Client: The target is thioredoxin from Leptolinea: MSNVQFLQSADYAKKVEKSTRPVILDFGAEWCSPCKRLSPILENLAAEWTGKVDVFSVDADSSSDLVMRYGVMSLPTLVLIKSGKEVTRVVGLQNKEKLIAHFTPHL
The starting nanobody, numbered sequentially along its chain, is: EVQLVESGGGLVQPGGSLRLSCAASGGTISNSLVGWFRQAPGKEREFVAAINTKRGSTAYADSVKGRFTISADNSKNTAYLQMNSLKPEDTAVYYCAKRSLRAGADWGQGTLVTVSS

In silico complex, binder last:
């Protein structure tokens, strides 16, 4: 069972904008090799953060509205959102320890 | 790779206006996502505004909505950021970026904007 599900555009308002928990959006694409390497790392983090942080994948090729909304210029990009507003982001492939260090102060 | 050169930065008083330019060469900004980012001393680089140069749609960070306007002129291969009602909090190096076909983006070298009395 995946702890990181794809975000459907129709669910953005409910699952992200109006969410009462922190949300991480993982912007990626099927052609993006570093995105594929990030995926298992993010699955582990999402599992550790069950009930505390919601983590979704966003396909940058099919979700151009979200790419635009957050100004995602490169892949992968992880965006942390609280109360519908971006708090911080991580650009590029990072290991689990760096992701924890970066995001934990903002959770 | 597209080369991006920002210009138009400078010193301005609070409440003033500046227009930044991002001139592209070695490729086109047509049919692309072009954005402005800024980085103040001691802070992370943050998103400011983006434009889809094909459709003309735009997006803005909450902190600049209503004050900043992004635009593009495909015939001049240039994107612009009109900054009105400037505040000291807008002081930063402003970077232009274009989404790359690779995982990374093409970035300019930046232009300094200082808002101070």
């Amino acid at each position: 069972m995946s702890n990181v599900q794809f975000l459907q555009s129709a669910d953005y308002a409910k699952k992200v904008e109006k969410s009462t928990r922190p949300v991480i959006l993982d912007f990626g694409a099927e052609w993006c090799s570093p995105c594929k390497r990030l995926s298992p790392i993010l699955e582990n983090l999402a599992a550790e953060w069950t009930g505390k942080v919601d983590v979704f994948s966003v396909d940058a090729d099919s979700s151009s509205d979200l790419v635009m909304r957050y100004g995602v210029m490169s892949l992968p990009t992880l965006v942390l959102i609280k109360s519908g507003k971006e708090v911080t982001r991580v650009v590029g492939l990072q290991n689990k320890e760096k992701l924890i260090a970066h995001f934990t102060p903002h959770l | 790779e597209v080369q991006l050169v920002e210009s138009g930065g400078g010193l301005v008083q609070p409440g003033g206006s500046l227009r930044l330019s991002c001139a592209a060469s070695g490729g086109t900004i047509s049919n692309s996502l072009v954005g402005w980012f800024r980085q103040a001393p001691g802070k992370e680089r943050e998103f400011v505004a983006a434009i889809n140069t094909k459709r003309g749609s735009t997006a803005y960070a909450d902190s600049v909505k209503g004050r900043f306007t992004i635009s593009a002129d495909n015939s001049k291969n240039t994107a612009y950021l009109q900054m009105n009602s400037l505040k000291p909090e807008d002081t930063a190096v402003y970077y232009c970026a274009k989404r790359s076909l690779r995982a990374g983006a093409d970035w300019g070298q930046g232009t300094l904007v200082t808002v101070s009395s």
Where do they meet?

Consultant: Around the target's helical Met68 and the loop from Gly71 to Leu75. Every structure and verdict here comes from computation, with no affinity measured.

The binder's Leu33, Phe37, Arg99 and Ala105 surround target Met73, while its Leu33, Asn52 and Ala59 meet Met68. Binder Phe47 rests against target Tyr70 and Gly71. Binder Glu44 hydrogen-bonds to target Thr88, and binder Arg99 forms a salt bridge with target Asp61.

Client: What about Leu33 to Gln in CDR1, with Ala50 to Phe in CDR2?

Consultant: That mutant is predicted to bind far worse, with no reliable placement. Leu33 lies against both target methionines, which Ala50 only grazes. Glutamine's polarity or phenylalanine's bulk may be responsible.

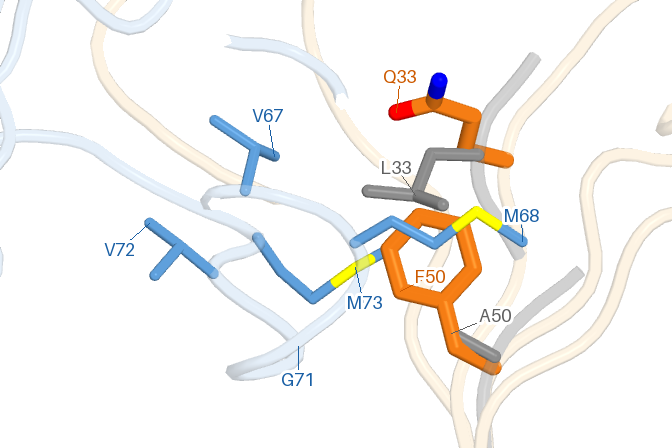
Ala50 to Phe and Leu33 to Gln near target Met68 and Met73, with old side chains gray, new ones orange and target residues blue. In every panel, a dashed line is a polar contact in that particular model; the discussion ignores those that don't recur across predictions.

Client: And Leu33 to Phe, with Arg99 to Tyr and Arg102 to Tyr in CDR3?

Consultant: It is predicted to bind worse, and the binder shifts. Phe33 trades target Met73 for Val67. Tyr102 leans on target Trp31, but uncharged Tyr99 gives up the salt bridge, and the hydrogen bond to target Thr88 disappears. Those losses may outweigh the new packing.

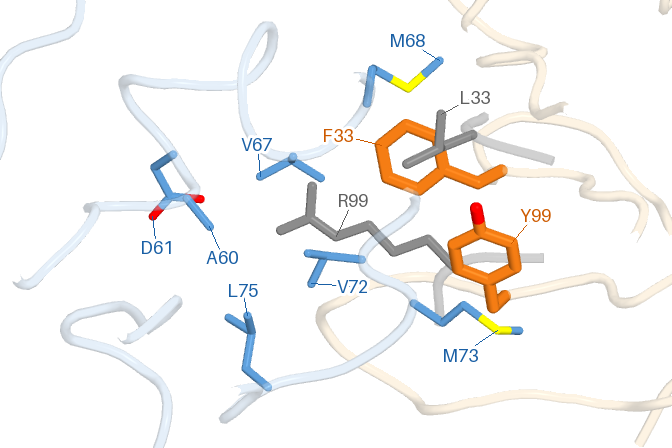
Arg99 to Tyr and Leu33 to Phe near target Asp61, Val67, Met68 and Met73.

Client: Asn52 to Asp in CDR2, with Ala103 to Phe in CDR3?

Consultant: This one is predicted to bind better and becomes the baseline. Asp52 eases away from target Met68. Phe103 keeps alanine's backbone hydrogen bond to target Leu75 and adds contact with Trp31, Cys32 and Pro34. Covering that nonpolar patch plausibly helps, though neither replacement is isolated.

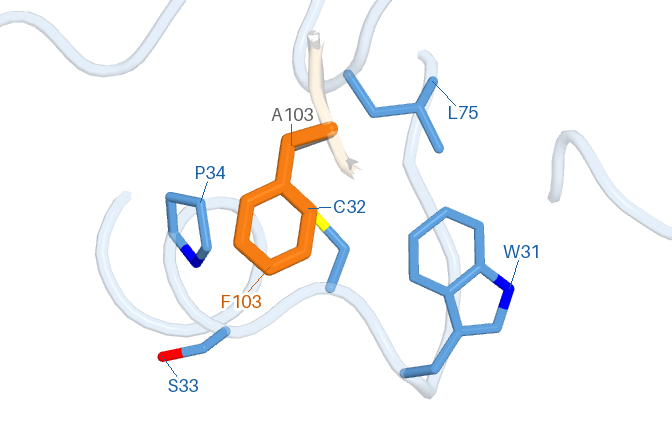
Ala103 to Phe beside target Trp31, Cys32, Pro34 and Leu75.

Client: Gly35 to Ile in CDR1, plus Arg99 to Glu and Gly104 to Lys?

Consultant: Predicted binding is far worse, and no dependable complex emerges. All three original residues lie at or near target Met73. Added bulk or rearranged charges could disturb its nonpolar surroundings.

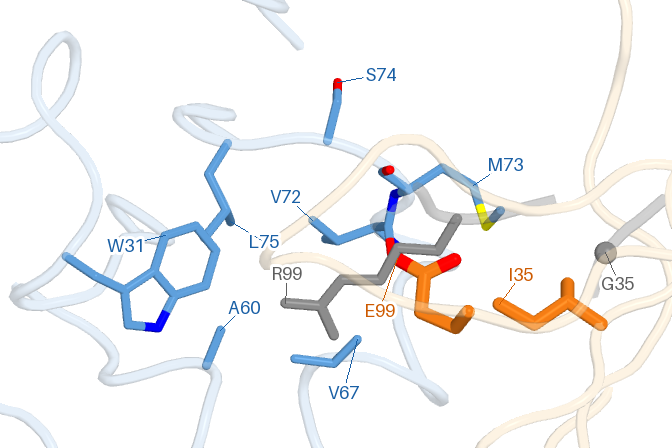
Arg99 to Glu and Gly35 to Ile near target Val72, Met73 and Ser74.

Client: Gly35 to Val, with Arg102 to Leu?

Consultant: It is also predicted to bind far worse, with an uncertain orientation. Gly35 skims target Met73, and Arg102 skims Trp31. A branched side chain may not fit at 35, but losing arginine could matter too.

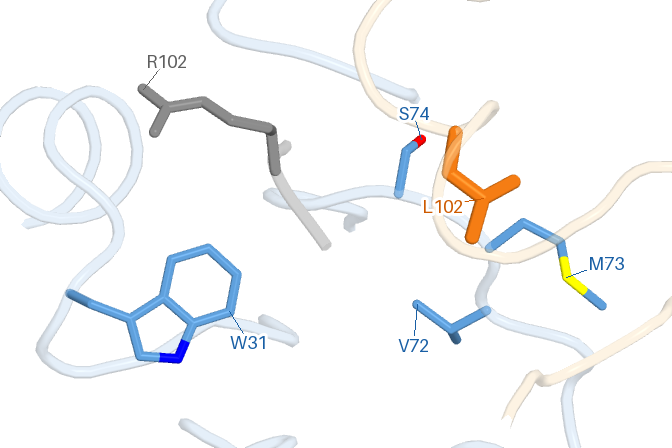
Arg102 to Leu, laid onto the baseline's pose, near target Trp31 and Met73.

Client: Gly104 to Ile alone?

Consultant: The mutant is predicted to bind better, so it is the new baseline. Ile104 itself only brushes target Met73. Neighbouring Phe103 moves, giving up target Cys32, Pro34 and the Leu75 backbone bond for Ala60, Val67 and Val72. I infer that replacing flexible glycine reshapes CDR3 and seats the ring in a nonpolar hollow.

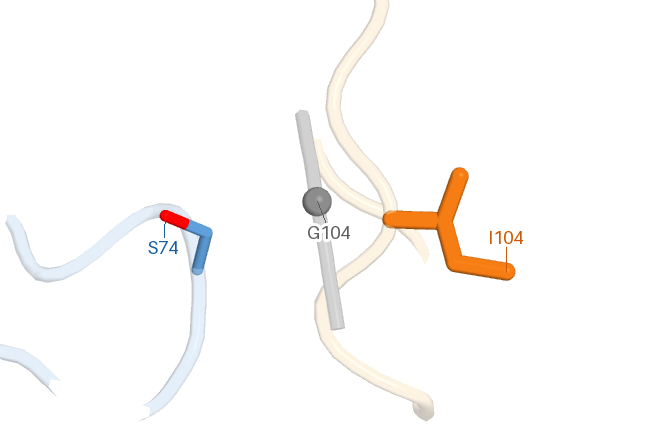
Gly104 to Ile beside target Ser74.

Client: Ile51 to Val in CDR2, with Arg102 to Trp and Ala105 to Trp?

Consultant: That is predicted to bind far worse, without a credible pose. Ile51 hardly reaches target Met68, whereas Arg102 now rests on Trp31 and Ala105 on Met73. Tryptophan may be too large at either CDR3 position.

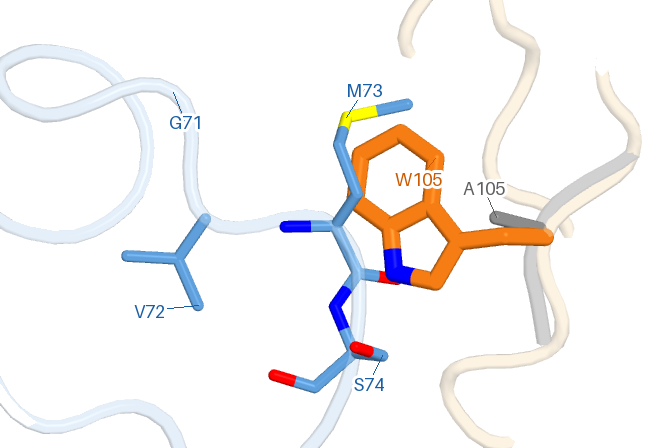
Ala105 to Trp, laid onto the baseline's pose, near target Met73 and Ser74.

Client: Leu33 to Phe, Asp52 to Phe and Ala59 to Val, across CDR1 and CDR2?

Consultant: Together they are predicted to bind far worse. Val59 adds target Arg69 to its Met68 contact, but Phe52 only grazes Met68, and Phe33 loses Met73. Extra bulk beside this helix apparently cannot compensate, though the contacts hardly explain so large a drop.

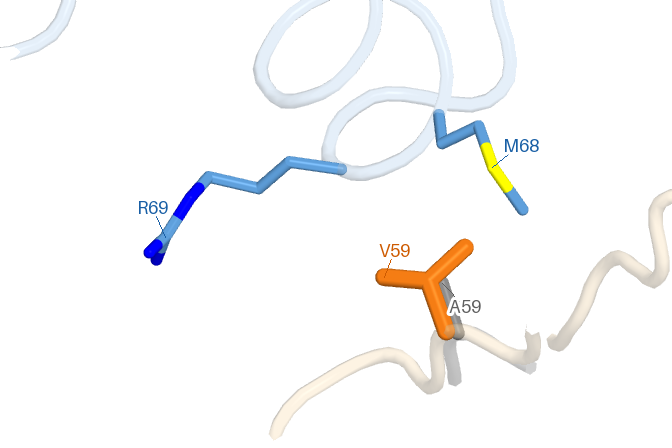
Ala59 to Val beside target Met68 and Arg69.

Client: Ala105 to Tyr by itself?

Consultant: It is predicted to bind far worse, and its placement becomes unreliable. Alanine's methyl group sits against target Met73, probably leaving no room for a ring. This replacement alone suffices for the loss.

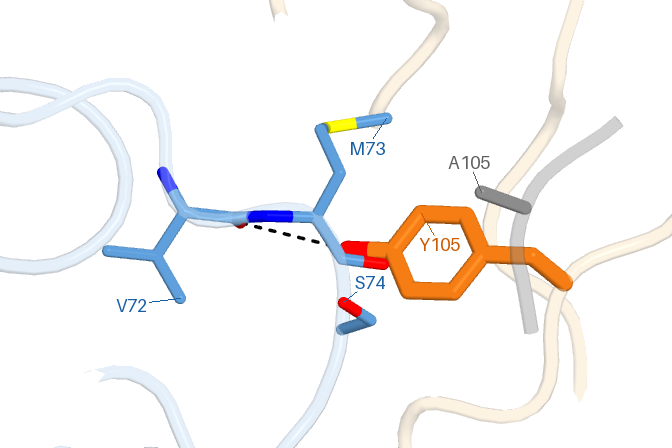
Ala105 to Tyr near target Val72, Met73 and Ser74.

Client: Phe103 to Val?

Consultant: Predicted binding gets far worse, with no convincing complex. The baseline's ring spans target Trp31, Ala60, Val67 and the loop from Val72 to Leu75. Valine is also nonpolar, but presumably too short to fill that space.

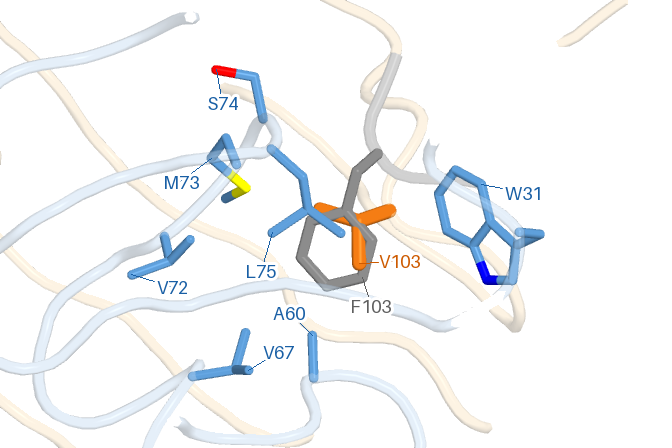
Phe103 to Val among target Trp31, Ala60, Val67 and Leu75.

Client: Asp52 to Gly, Arg99 to Thr and Arg102 to Gly?

Consultant: This mutant is predicted to bind far worse and finds no settled position. Asp52 contributes little contact, but Arg99 and Arg102 lie against target Met73 and Trp31, respectively. Shortening both may strip away useful packing.

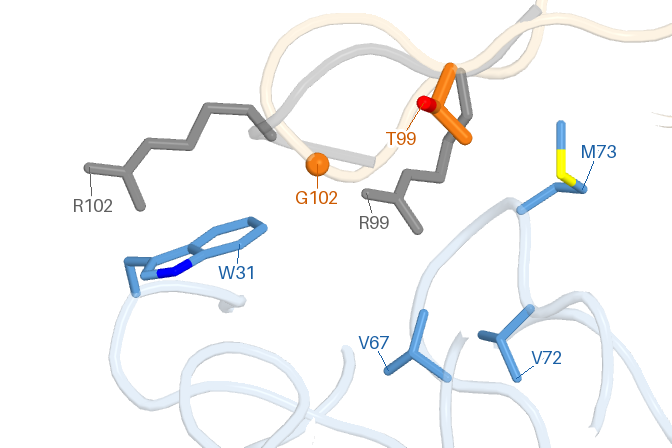
Arg99 to Thr and Arg102 to Gly, laid onto the baseline's pose, near target Trp31 and Met73.

Client: Arg102 to Tyr, Ile104 to Val and Ala105 to Ser?

Consultant: They are predicted to bind far worse, leaving the pose in doubt. Arg102's contact with target Trp31 is at stake, and serine puts a hydroxyl where alanine meets nonpolar Met73. Valine trims a residue with little contact. The culprit is unclear.

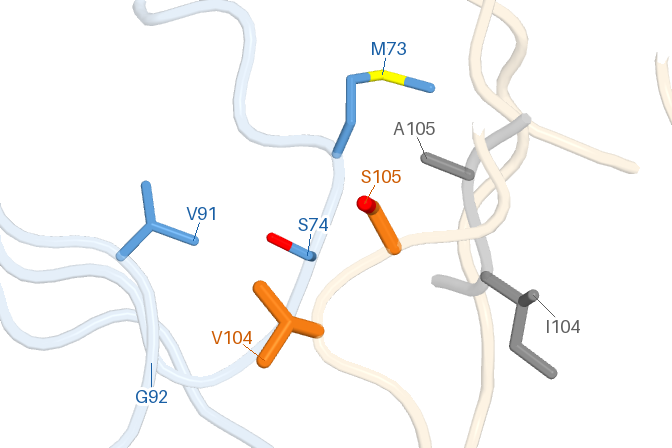
Ala105 to Ser and Ile104 to Val near target Met73 and Ser74.

Client: Leu33 to Met, Arg99 to Gln and Ile104 to Gly?

Consultant: The combination is predicted to bind better and takes over as baseline. Flexible Met33 keeps both target methionines and adds Gly71. Gln99 stays against Met73 and hydrogen-bonds to the target's Val72 backbone. Gly104 only skims target Ser74.

Phe103 leaves its hollow, while binder Ala59, Asp62 and Ala97 gain target Arg69, Lys85 and Met73, respectively. The gain may reflect this rearranged fit, and no single replacement can claim it.

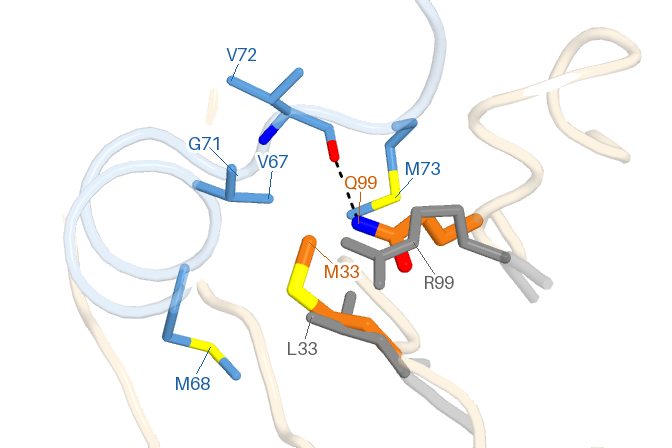
Leu33 to Met and Arg99 to Gln near target Met68, Gly71, Val72 and Met73.

Client: Ala50 to Val with Gln99 to Met?

Consultant: That pair is predicted to bind far worse. Val50 presses closer to target Met68, but Met99's side chain cannot donate the hydrogen bond to Val72. Binder Met33 loses target Gly71 and Met73, and the Thr88 bond goes too. New Met73 contacts from binder Leu101 and Trp107 seem insufficient.

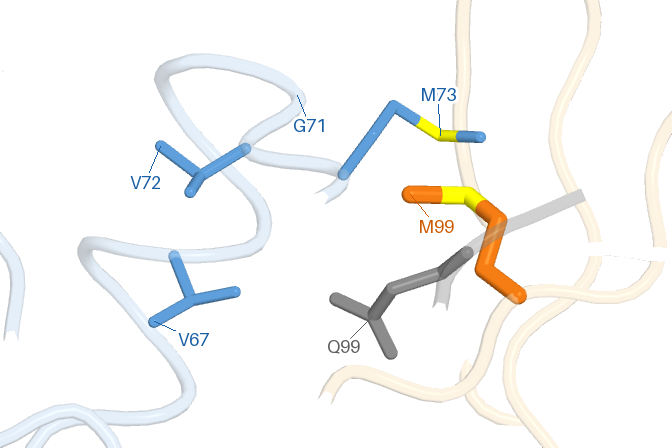
Gln99 to Met near target Gly71, Val72 and Met73.

Client: Met33 to Phe, Gln99 to Arg and Leu101 to Asn?

Consultant: It is predicted to bind far worse. Phe33 again favors target Val67 and Met68 over Met73, and Arg99 lacks the Val72 bond. Leu101 touches target Trp31, Ser74 and Leu75 and bonds to Leu75's backbone, whereas polar Asn101 holds no lasting contact. Binder Ser100 also loses its backbone bond to Met73, suggesting that CDR3 comes loose.

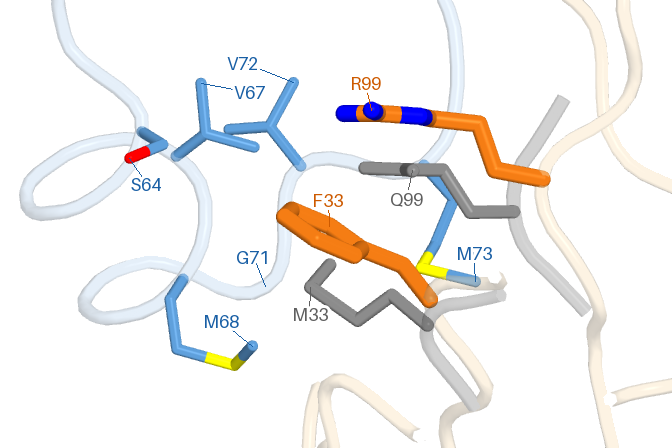
Met33 to Phe and Gln99 to Arg near target Val67, Met68, Val72 and Met73.

Client: Gly35 to Arg with Ala59 to Ile?

Consultant: Predicted binding is far worse, with no trustworthy arrangement. Arginine brings bulk and charge toward target Met73, while isoleucine may crowd Met68 and Arg69, where alanine already fits.

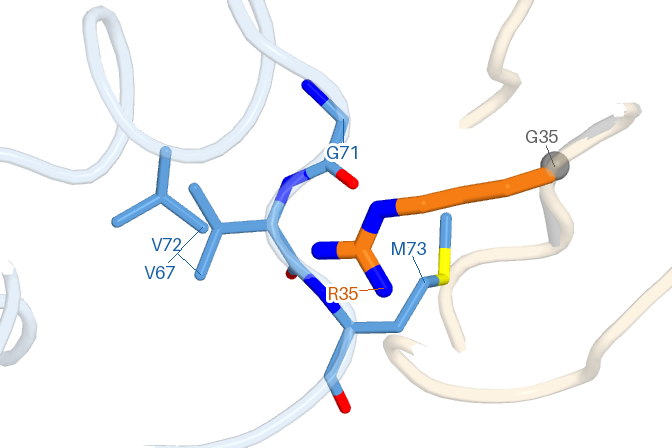
Gly35 to Arg, laid onto the baseline's pose, near target Val72 and Met73.

Client: Which design comes out best overall?

Consultant: The one carrying Met33, Asp52, Gln99 and Phe103, with Gly104 restored. It is predicted to bind far better than the start, and its interface is modelled with confidence: EVQLVESGGGLVQPGGSLRLSCAASGGTISNSMVGWFRQAPGKEREFVAAIDTKRGSTAYADSVKGRFTISADNSKNTAYLQMNSLKPEDTAVYYCAKQSLRFGADWGQGTLVTVSS

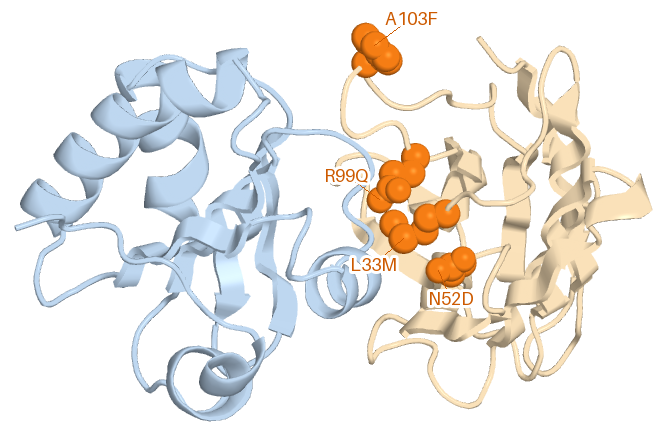
The final complex, with the target pale blue, the binder pale orange and side chains differing from the start as orange spheres.

Client: So what does this target want?

Consultant: The predictions favor a snug, mostly nonpolar enclosure for target Met73, built from binder Met33, Phe37, Ala97, Gln99 and Ala105. Position 33 appears to suit a flexible, nonpolar chain that also reaches target Met68.

They also favor hydrogen bonds to the target loop's backbone, from Gln99's amide and the backbones of Ser100 and Leu101. Binder Leu101 and Arg102 cover target Trp31, while framework Glu44, Phe47 and Asp62 hold the periphery. Phenylalanine beats valine at 103 where it fills the hollow, though it is not a main contact in the final design.

Avoid a large ring at binder position 105. Phenylalanine at 33, enlargement at 35, 50 or 59, and replacement of Arg102 also appear only in mutants predicted to bind worse, but always alongside other replacements, so those warnings are less certain.